# Side-chain changes in a minibinder against a DUF2845 protein

The target was a DUF2845 domain-containing protein from Marinobacterium lutimaris, possibly one domain of it: MKKALSAAIIAASLLAATQAHALRIDKPGGGSVLIDAGDSITKVRNTLGRPTAWDTAKVCKSPTRSSCRGDKAWGTRYQYQANGRTYIIDEYDGIVTQVEVLR

The starting design was a 79-residue minibinder: QSSSSLSDEEIKAIVQRFINEKYDEIEKEYGLDGEGPGEKYEAMSKFTANYSDEEYDAFQVFFREAMREFRERLKKKKQ

Backbone model:
């Protein structure tokens, strides 16, 4: 019982850790722009324009490509439609801290 | 102002009205947890649809400040 519960918890944690993504936008003249944790939110605004939705939210304070393992604080959560998908972009103090895709 | 331009003070007033009319009602309905409402995010996009980029960016700045004050008020009500 304990070992089965521990295995299930570990597996769920690994699945959550694999949900973070980068967002690639192809440019009309060739090449592409990558939006990822660590980027300035200004780069997001310039690349994607206005979000389809946004509000203040508790977000990771530091850039991460996995689940947030550090502190969370009030920042901003943006929703973008790109590549036929919905992306959630978290920002703290001007810096993207997470990028996730919704199905 | 003209029909296509709003001053910072006008945008600030619009932000305060939005929070007072929308988030107070959500607070009454859903309690004092300090998180913003998901479905009301689309209302912000609609309110700002005709804004210039400068007006839109000012709205976001003032909204973040106003939400900080709103969350402080919620924390005091929990005490």
């Amino acid at each position: 019982m304990k070992k089965a519960l521990s295995a299930a918890i570990i597996a769920a944690s690994l699945l959550a850790a694999t949900q973070a993504h980068a967002l690639r936008i192809d440019k009309p003249g060739g090449g592409s722009v990558l939006i990822d944790a660590g980027d300035s939110i200004t780069k997001v605004r310039n690349t994607l324009g206005r979000p389809t939705a946004w509000d203040t939210a508790k977000v990771c304070k530091s850039p991460t490509r996995s689940s947030c393992r550090g502190d969370k604080a009030w920042g901003t959560r943006y929703q973008y439609q790109a590549n036929g998908r919905t992306y959630i972009i978290d920002e703290y103090d001007g810096i993207v801290t997470q990028v996730e895709v919704l199905r | 102002q003209s029909s296509s331009s709003l001053s910072d003070e006008e945008i600030k007033a619009i932000v305060q009205r939005f929070i007072n009319e929308k988030y107070d009602e959500i607070e009454k309905e859903y309690g004092l947890d300090g998180e913003g409402p998901g479905e009301k995010y689309e209302a912000m996009s609609k309110f700002t649809a005709n804004y210039s980029d400068e007006e839109y960016d000012a709205f976001q700045v003032f909204f973040r400040e106003a939400m900080r004050e709103f969350r402080e008020r919620l924390k005091k009500k929990k005490q």

The site lay mostly on the target's strands, around W54, D55 and T56, with R45 on a helix and R50 in a loop. The binder met it with helices 3 and 4 and nearby loops. Five binder residues, Y41, M44, F59, Q60 and F63, packed against target W54, while binder D53 and D57 formed salt bridges to the arginines.

All structures here were modelled, and every effect on binding was predicted by scoring them, not measured.

## Round 1: G34H and F59Y

Binder G34, in a loop, grazed target W74, and F59, in helix 4, lay against target W54. With both changed, predicted binding was essentially unchanged, so the starting design remained the running best.

H34 and Y59 made the same contacts as their predecessors, while binder S45 lost its hydrogen bond to the backbone of target T52. The added polar groups apparently found no useful partners.

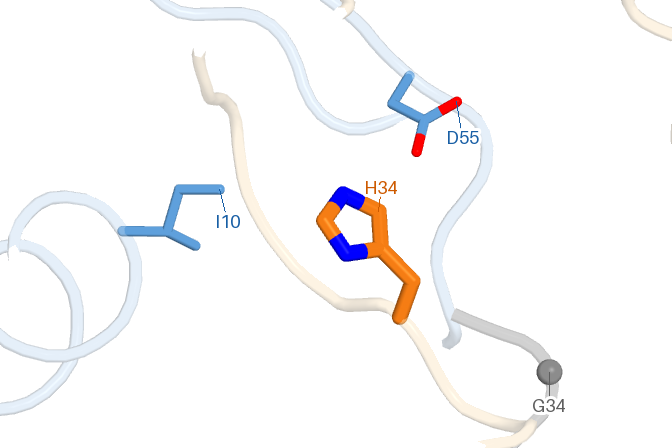
G34H with target I10 and D55, the old binder laid onto the new pose; in close-ups the old side chain is gray, the new one orange and target residues blue. These views use one predicted model apiece and draw its polar contacts as dashes; only those that persist from model to model count as bonds in the text.

## Round 2: Y56R

Binder Y56, in helix 4, rested against target R50 and hydrogen-bonded to target W54. The arginine variant was expected to be a far weaker binder and was dropped.

It could not be docked with confidence. An aromatic ring is a good partner for an arginine side chain, and replacing it with a positive charge near target R45 and R50 probably traded packing for repulsion.

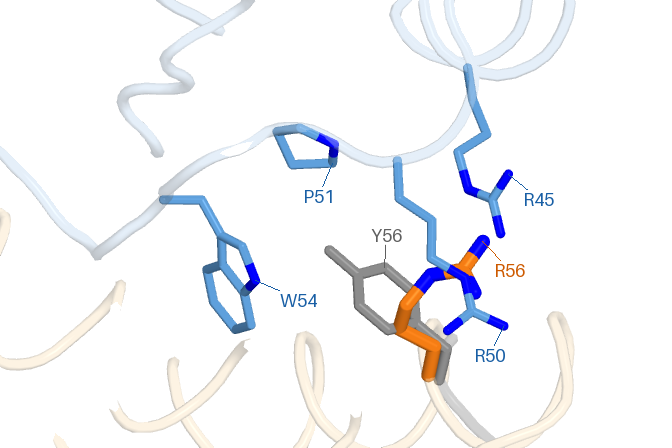
Y56R with target R45, R50, P51 and W54, the variant laid onto the earlier design's pose.

## Round 3: Y30I and Y41N

Binder Y30, in helix 2, had no consistent target contact. Y41, in a loop, touched target W54 and D55 and hydrogen-bonded to the latter. The pair was computed to be favorable, and both changes entered the running best.

I30 stayed out of contact, and N41 only leaned on target D55. Reduced contact does not explain a gain, and neither change was tested alone.

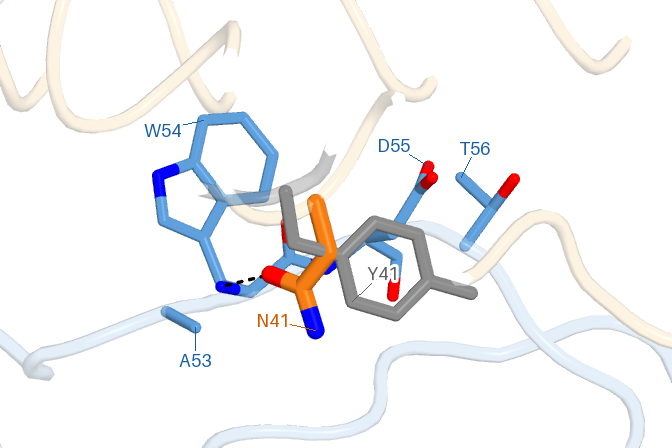
Y41N with target A53, W54, D55 and T56.

## Round 4: G34A and F63I

Binder G34 brushed target W74, while F63, in helix 4, covered target W54 and T56. Predicted binding fell sharply, and neither change was kept.

The model gave no reliable placement. Branched isoleucine may have failed to replace a flat ring, or alanine may have restricted the loop, although the larger histidine had been tolerated at 34.

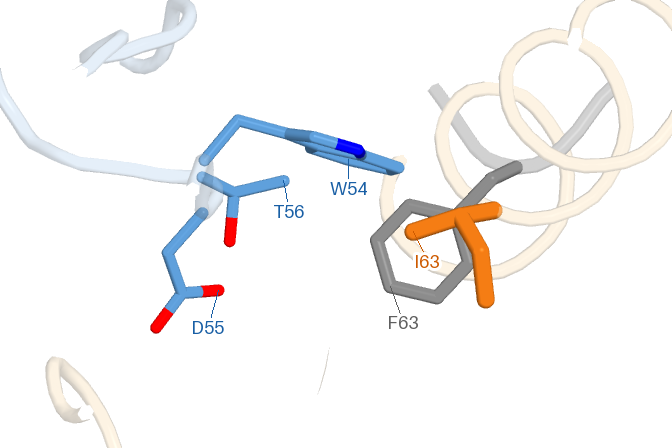
F63I with target W54, D55 and T56.

## Round 5: Q60M

Binder Q60, in helix 4, sat against target W54. Methionine was about level with it by the score, and the running best stood.

M60 touched target Y78 as well as W54, a natural setting for a flexible nonpolar chain. The binder shifted, however: its T48 gained a hydrogen bond, while its S45, S52 and Y56 each lost one. Gains and losses may have cancelled.

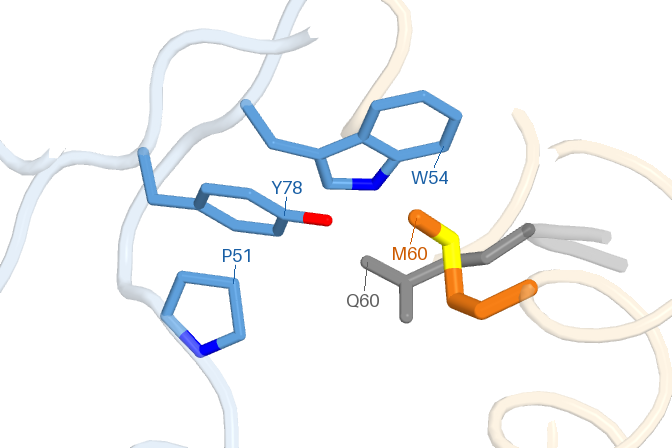
Q60M with target P51, W54 and Y78.

## Round 6: P37L and D57M

Binder P37, in a loop, touched target D55, and D57, in helix 4, formed a salt bridge with target R45. Together the changes were expected to hurt badly and were discarded.

L37 reached target D55 and R77, and M57 lay along target R45 with no charge to offer it. The missing salt bridge was a plausible cause, though removing proline could also have loosened the loop.

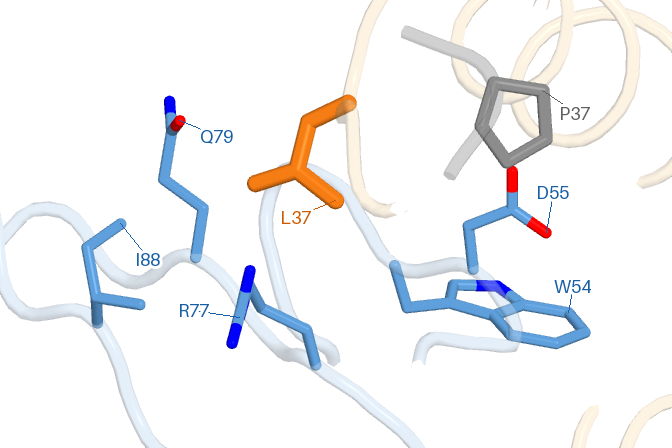
P37L with target W54, D55, R77, Q79 and I88, the old binder laid onto the new pose.

## Round 7: F59Y

The change at binder F59, against target W54, was now tried alone. It was computed to be unfavorable, and phenylalanine stayed.

Y59 still met target W54, but binder P37 lost touch with target D55. The hydroxyl seemed to add nothing useful. Since round 1 had tolerated it, any penalty probably depended on the surrounding sequence.

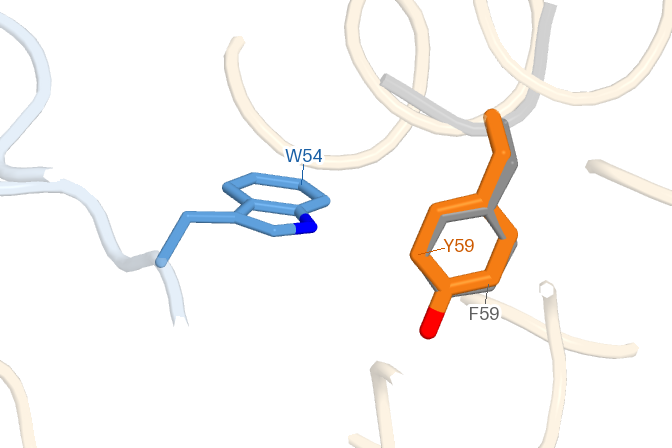
F59Y with target W54, the old binder laid onto the new pose.

## Round 8: E35Q

Binder E35 lay in a loop without a lasting target contact. Removing its charge left predicted binding about the same, and the change was not adopted.

Q35 just reached target A57 and R77, suggesting a peripheral position. Binder P37 again left target D55, so that loss alone was unlikely to explain round 7.

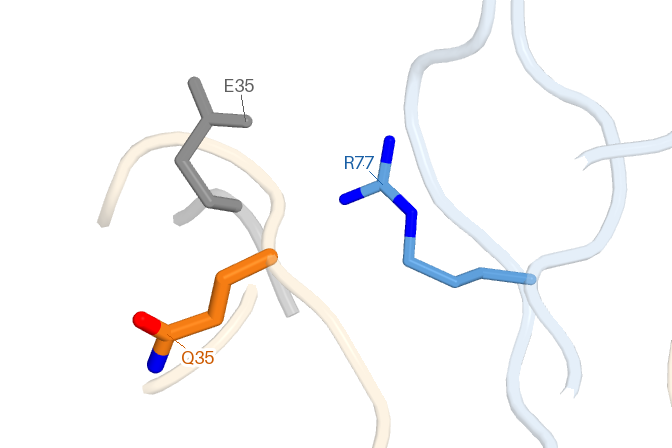
E35Q with target R77, the old binder laid onto the new pose.

## Round 9: D57E and Q60L

In helix 4, binder D57 paired with target R45 and Q60 touched target W54. The double variant was inferior by the score and was set aside.

E57 kept the salt bridge, and L60 contacted target R45 and W54. In a shifted pose, binder K22 reached target D55 and T56, while binder S45 and Y56 lost hydrogen bonds. Preserving the charge was not enough; the longer acid or the branched leucine may have altered the fit.

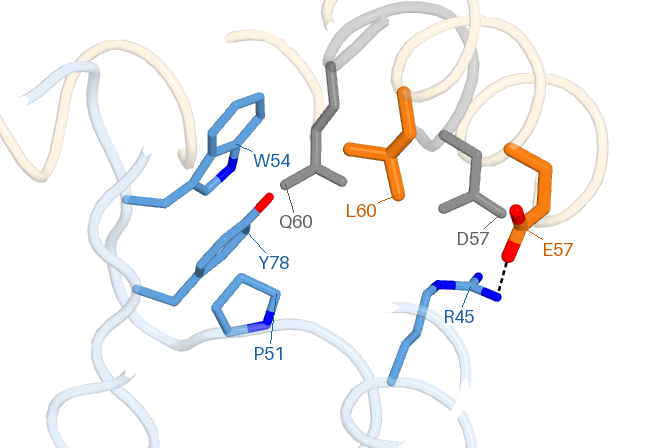
Q60L and D57E with target R45, P51, W54 and Y78.

## Round 10: A49P

Binder A49, in the loop between helices 3 and 4, lightly touched target R50. Proline was expected neither to help nor to hurt appreciably, so alanine remained.

P49 made no persistent contact, and the binder moved. Its I26 and P37 reached target W74, while its S45, S52 and Y56 gave up hydrogen bonds. New packing may have compensated for them.

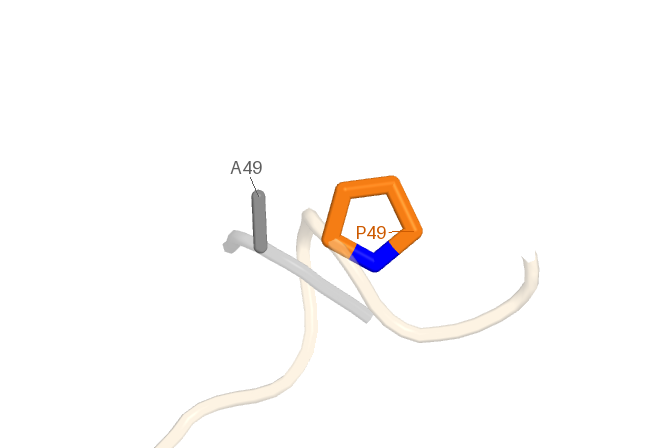
A49P, with no target residue near enough to be drawn.

## Round 11: Q60M and F63H

Binder Q60 and F63 both lay against target W54, with F63 also touching target T56. Predicted binding hardly moved, and neither change was carried forward.

In a shifted pose, M60 again reached target Y78. H63 retained target W54 but not T56, which binder Y23 now touched. Set beside round 4, this hinted that a flat ring suits position 63, though both rounds involved a second change.

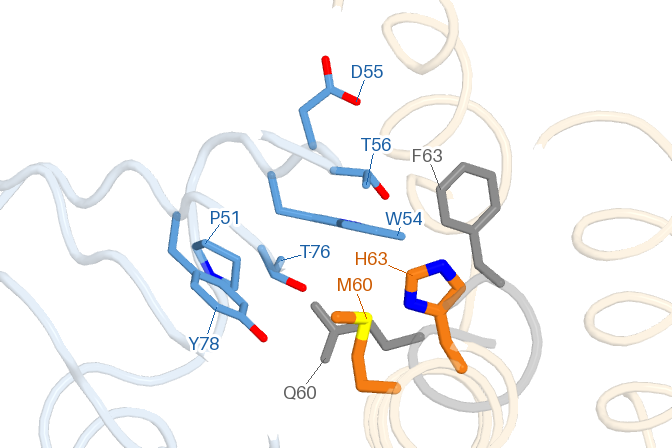
Q60M and F63H with target P51, W54, D55, T56, T76 and Y78.

## Round 12: D33S and P37K

Binder D33, in helix 2, had no regular target contact, and P37 rested on target D55. The variant was expected to be a stronger binder and became the running best.

S33 grazed target K58 and W74. K37 formed a salt bridge with target E100 and lay against target R77, despite their like charges. Binder K40 also met that arginine, and the backbone of binder G36 hydrogen-bonded to it. The loop's wider reach probably contributed, but the credit could not be divided between the changes.

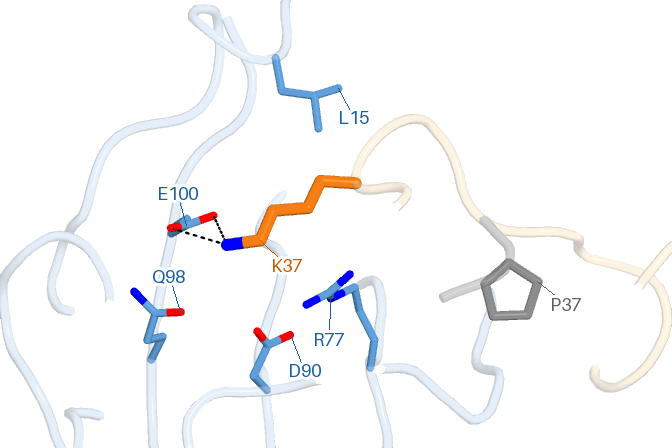
P37K with target L15, R77, D90, Q98 and E100, the old binder laid onto the new pose.

## Round 13: F70A

Binder F70, in helix 4, made no sustained contact with the target. Predicted binding was improved with alanine, which joined the running best.

A70 was also out of contact, but binder Y23 gained a hydrogen bond to target D55. The effect was presumably indirect: removing a bulky ring may have let the binder's helices settle differently.

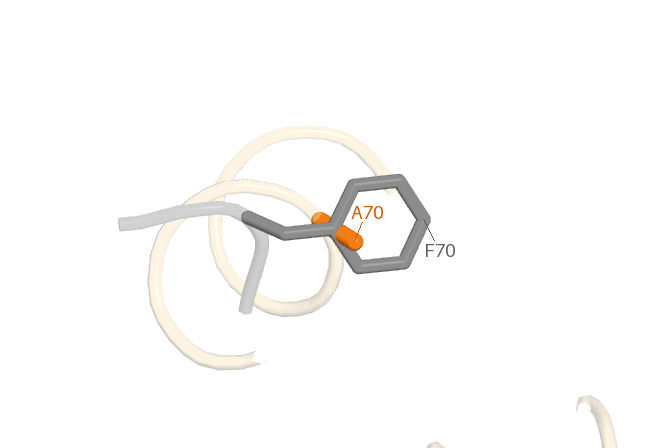
F70A, with no target residue within drawing range.

## Round 14: E35K and Q60M

Binder E35 had no stable target partner, and Q60 lay against target W54. This combination was computed to be unfavorable and was not kept.

K35 found no partner either, while M60 touched target W54 and Y78. The pose moved, breaking the hydrogen bonds from binder Y23 to target D55 and binder G36 to target R77. As Q60M had been neutral before, the charge reversal was a suspect, but the running best had also changed since then.

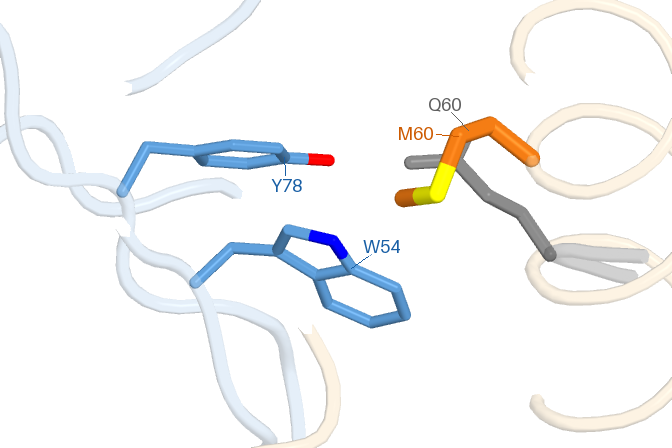
Q60M with target W54 and Y78.

## Round 15: G34A and S45R

Binder G34 skimmed target A57, K58 and W74. Binder S45, in helix 3, hydrogen-bonded to the backbone of target P51 and T52. The variant was far inferior by the score, leaving the running best in place.

A34 lost contact, and the new arginine merely lay against target T52. The binder shifted, losing its Y23 and G36 hydrogen bonds and its M44 contact with target D55. Arginine may have been too long for serine's place, but G34A, shared with round 4, could also have been responsible.

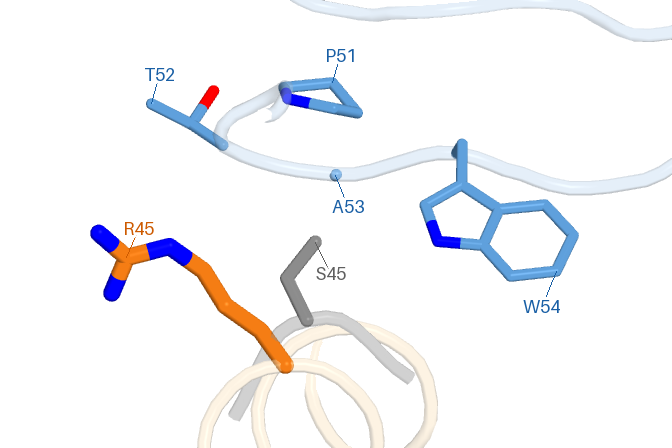
S45R with target P51, T52, A53 and W54.

## Round 16: K22F

Binder K22, in helix 1, was not steadily touching the target. Phenylalanine was expected to make a much weaker binder and was rejected.

F22 made no consistent contact, yet the pose changed. Binder Y23, G36 and M44 lost the same contacts as in round 15, and binder E29 approached the like-charged target D55, although binder K40 paired with it. The ring may have disturbed the binder's own packing.

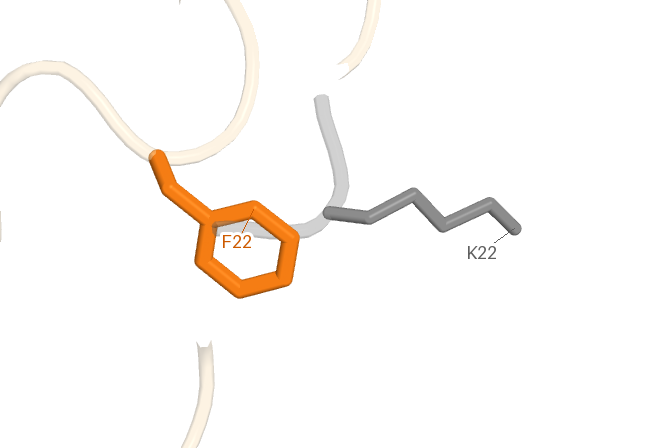
K22F, the old binder laid onto the new pose, with no target residue close enough to show.

## Round 17: L32R and A49V

Binder L32, in helix 2, and A49, in a loop, made glancing contacts with target W74 and R50, respectively. Predicted binding was reduced, so both changes were dropped.

R32 lay against target W74, as arginine often does with tryptophan, and V49 still only brushed target R50. In the shifted pose, binder S45 traded its hydrogen bonds to target P51 and T52 for a backbone bond to target W54, and binder G36 released target R77. These losses perhaps outweighed the new packing.

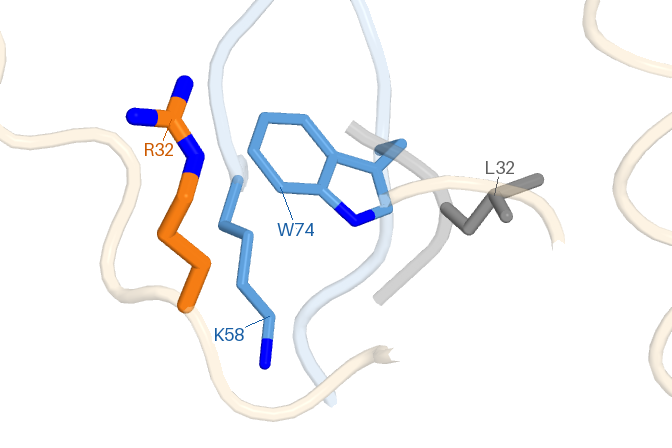
L32R with target K58 and W74, the old binder laid onto the new pose.

## What the target wants from a binder

The best design overall carried Y30I, D33S, P37K, Y41N and F70A: QSSSSLSDEEIKAIVQRFINEKYDEIEKEIGLSGEGKGEKNEAMSKFTANYSDEEYDAFQVFFREAMREARERLKKKKQ

It was expected to be a far stronger binder than the starting design, and its interface was modelled with confidence.

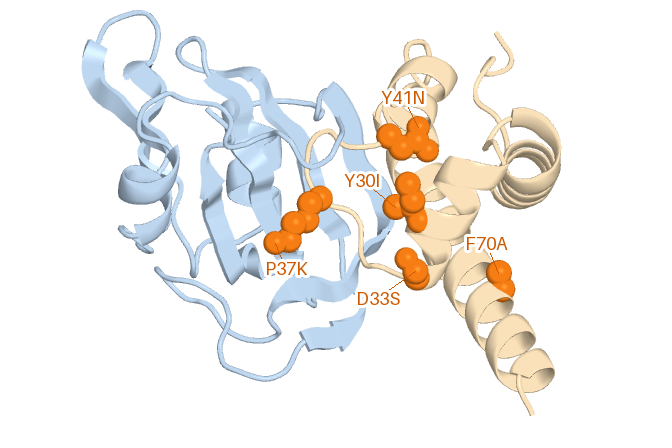
The whole final complex, with the target pale blue, the binder pale orange and side chains that differ from the start as orange spheres.

The predictions favored surrounding target W54 with binder M44, F59, Q60 and F63. Phenylalanine suited 59, a flat ring appeared to suit 63, and methionine at 60 offered no advantage. At target R45 and R50, they favored aspartates at binder 53 and 57 and tyrosine at 56. Small, polar binder S45 bonded to the target backbone, while the backbone of binder T48, Y51 and S52 held target R50. Binder R64 and R71 reached target T56, with R64 also bonding to T76 and Y78, and R71 lying against W74. Several of these positions were never varied, so their roles rest on the models alone.

At the edge, the favored design linked binder Y23 to target D55, G36 to target R77, E39 to target R103 and K40 to target Q79. The K37 salt bridge was absent from the final model, so it may not be essential.

The predictions argued most clearly against arginine at binder 56 and phenylalanine at 22. They also cautioned against G34A, S45R, F63I, P37L and D57M, each seen only in pairs. Extra contacts often brought no predicted benefit when the pose shifted and hydrogen bonds broke, whereas trimming a side chain outside the interface, at binder 70, was computed to help.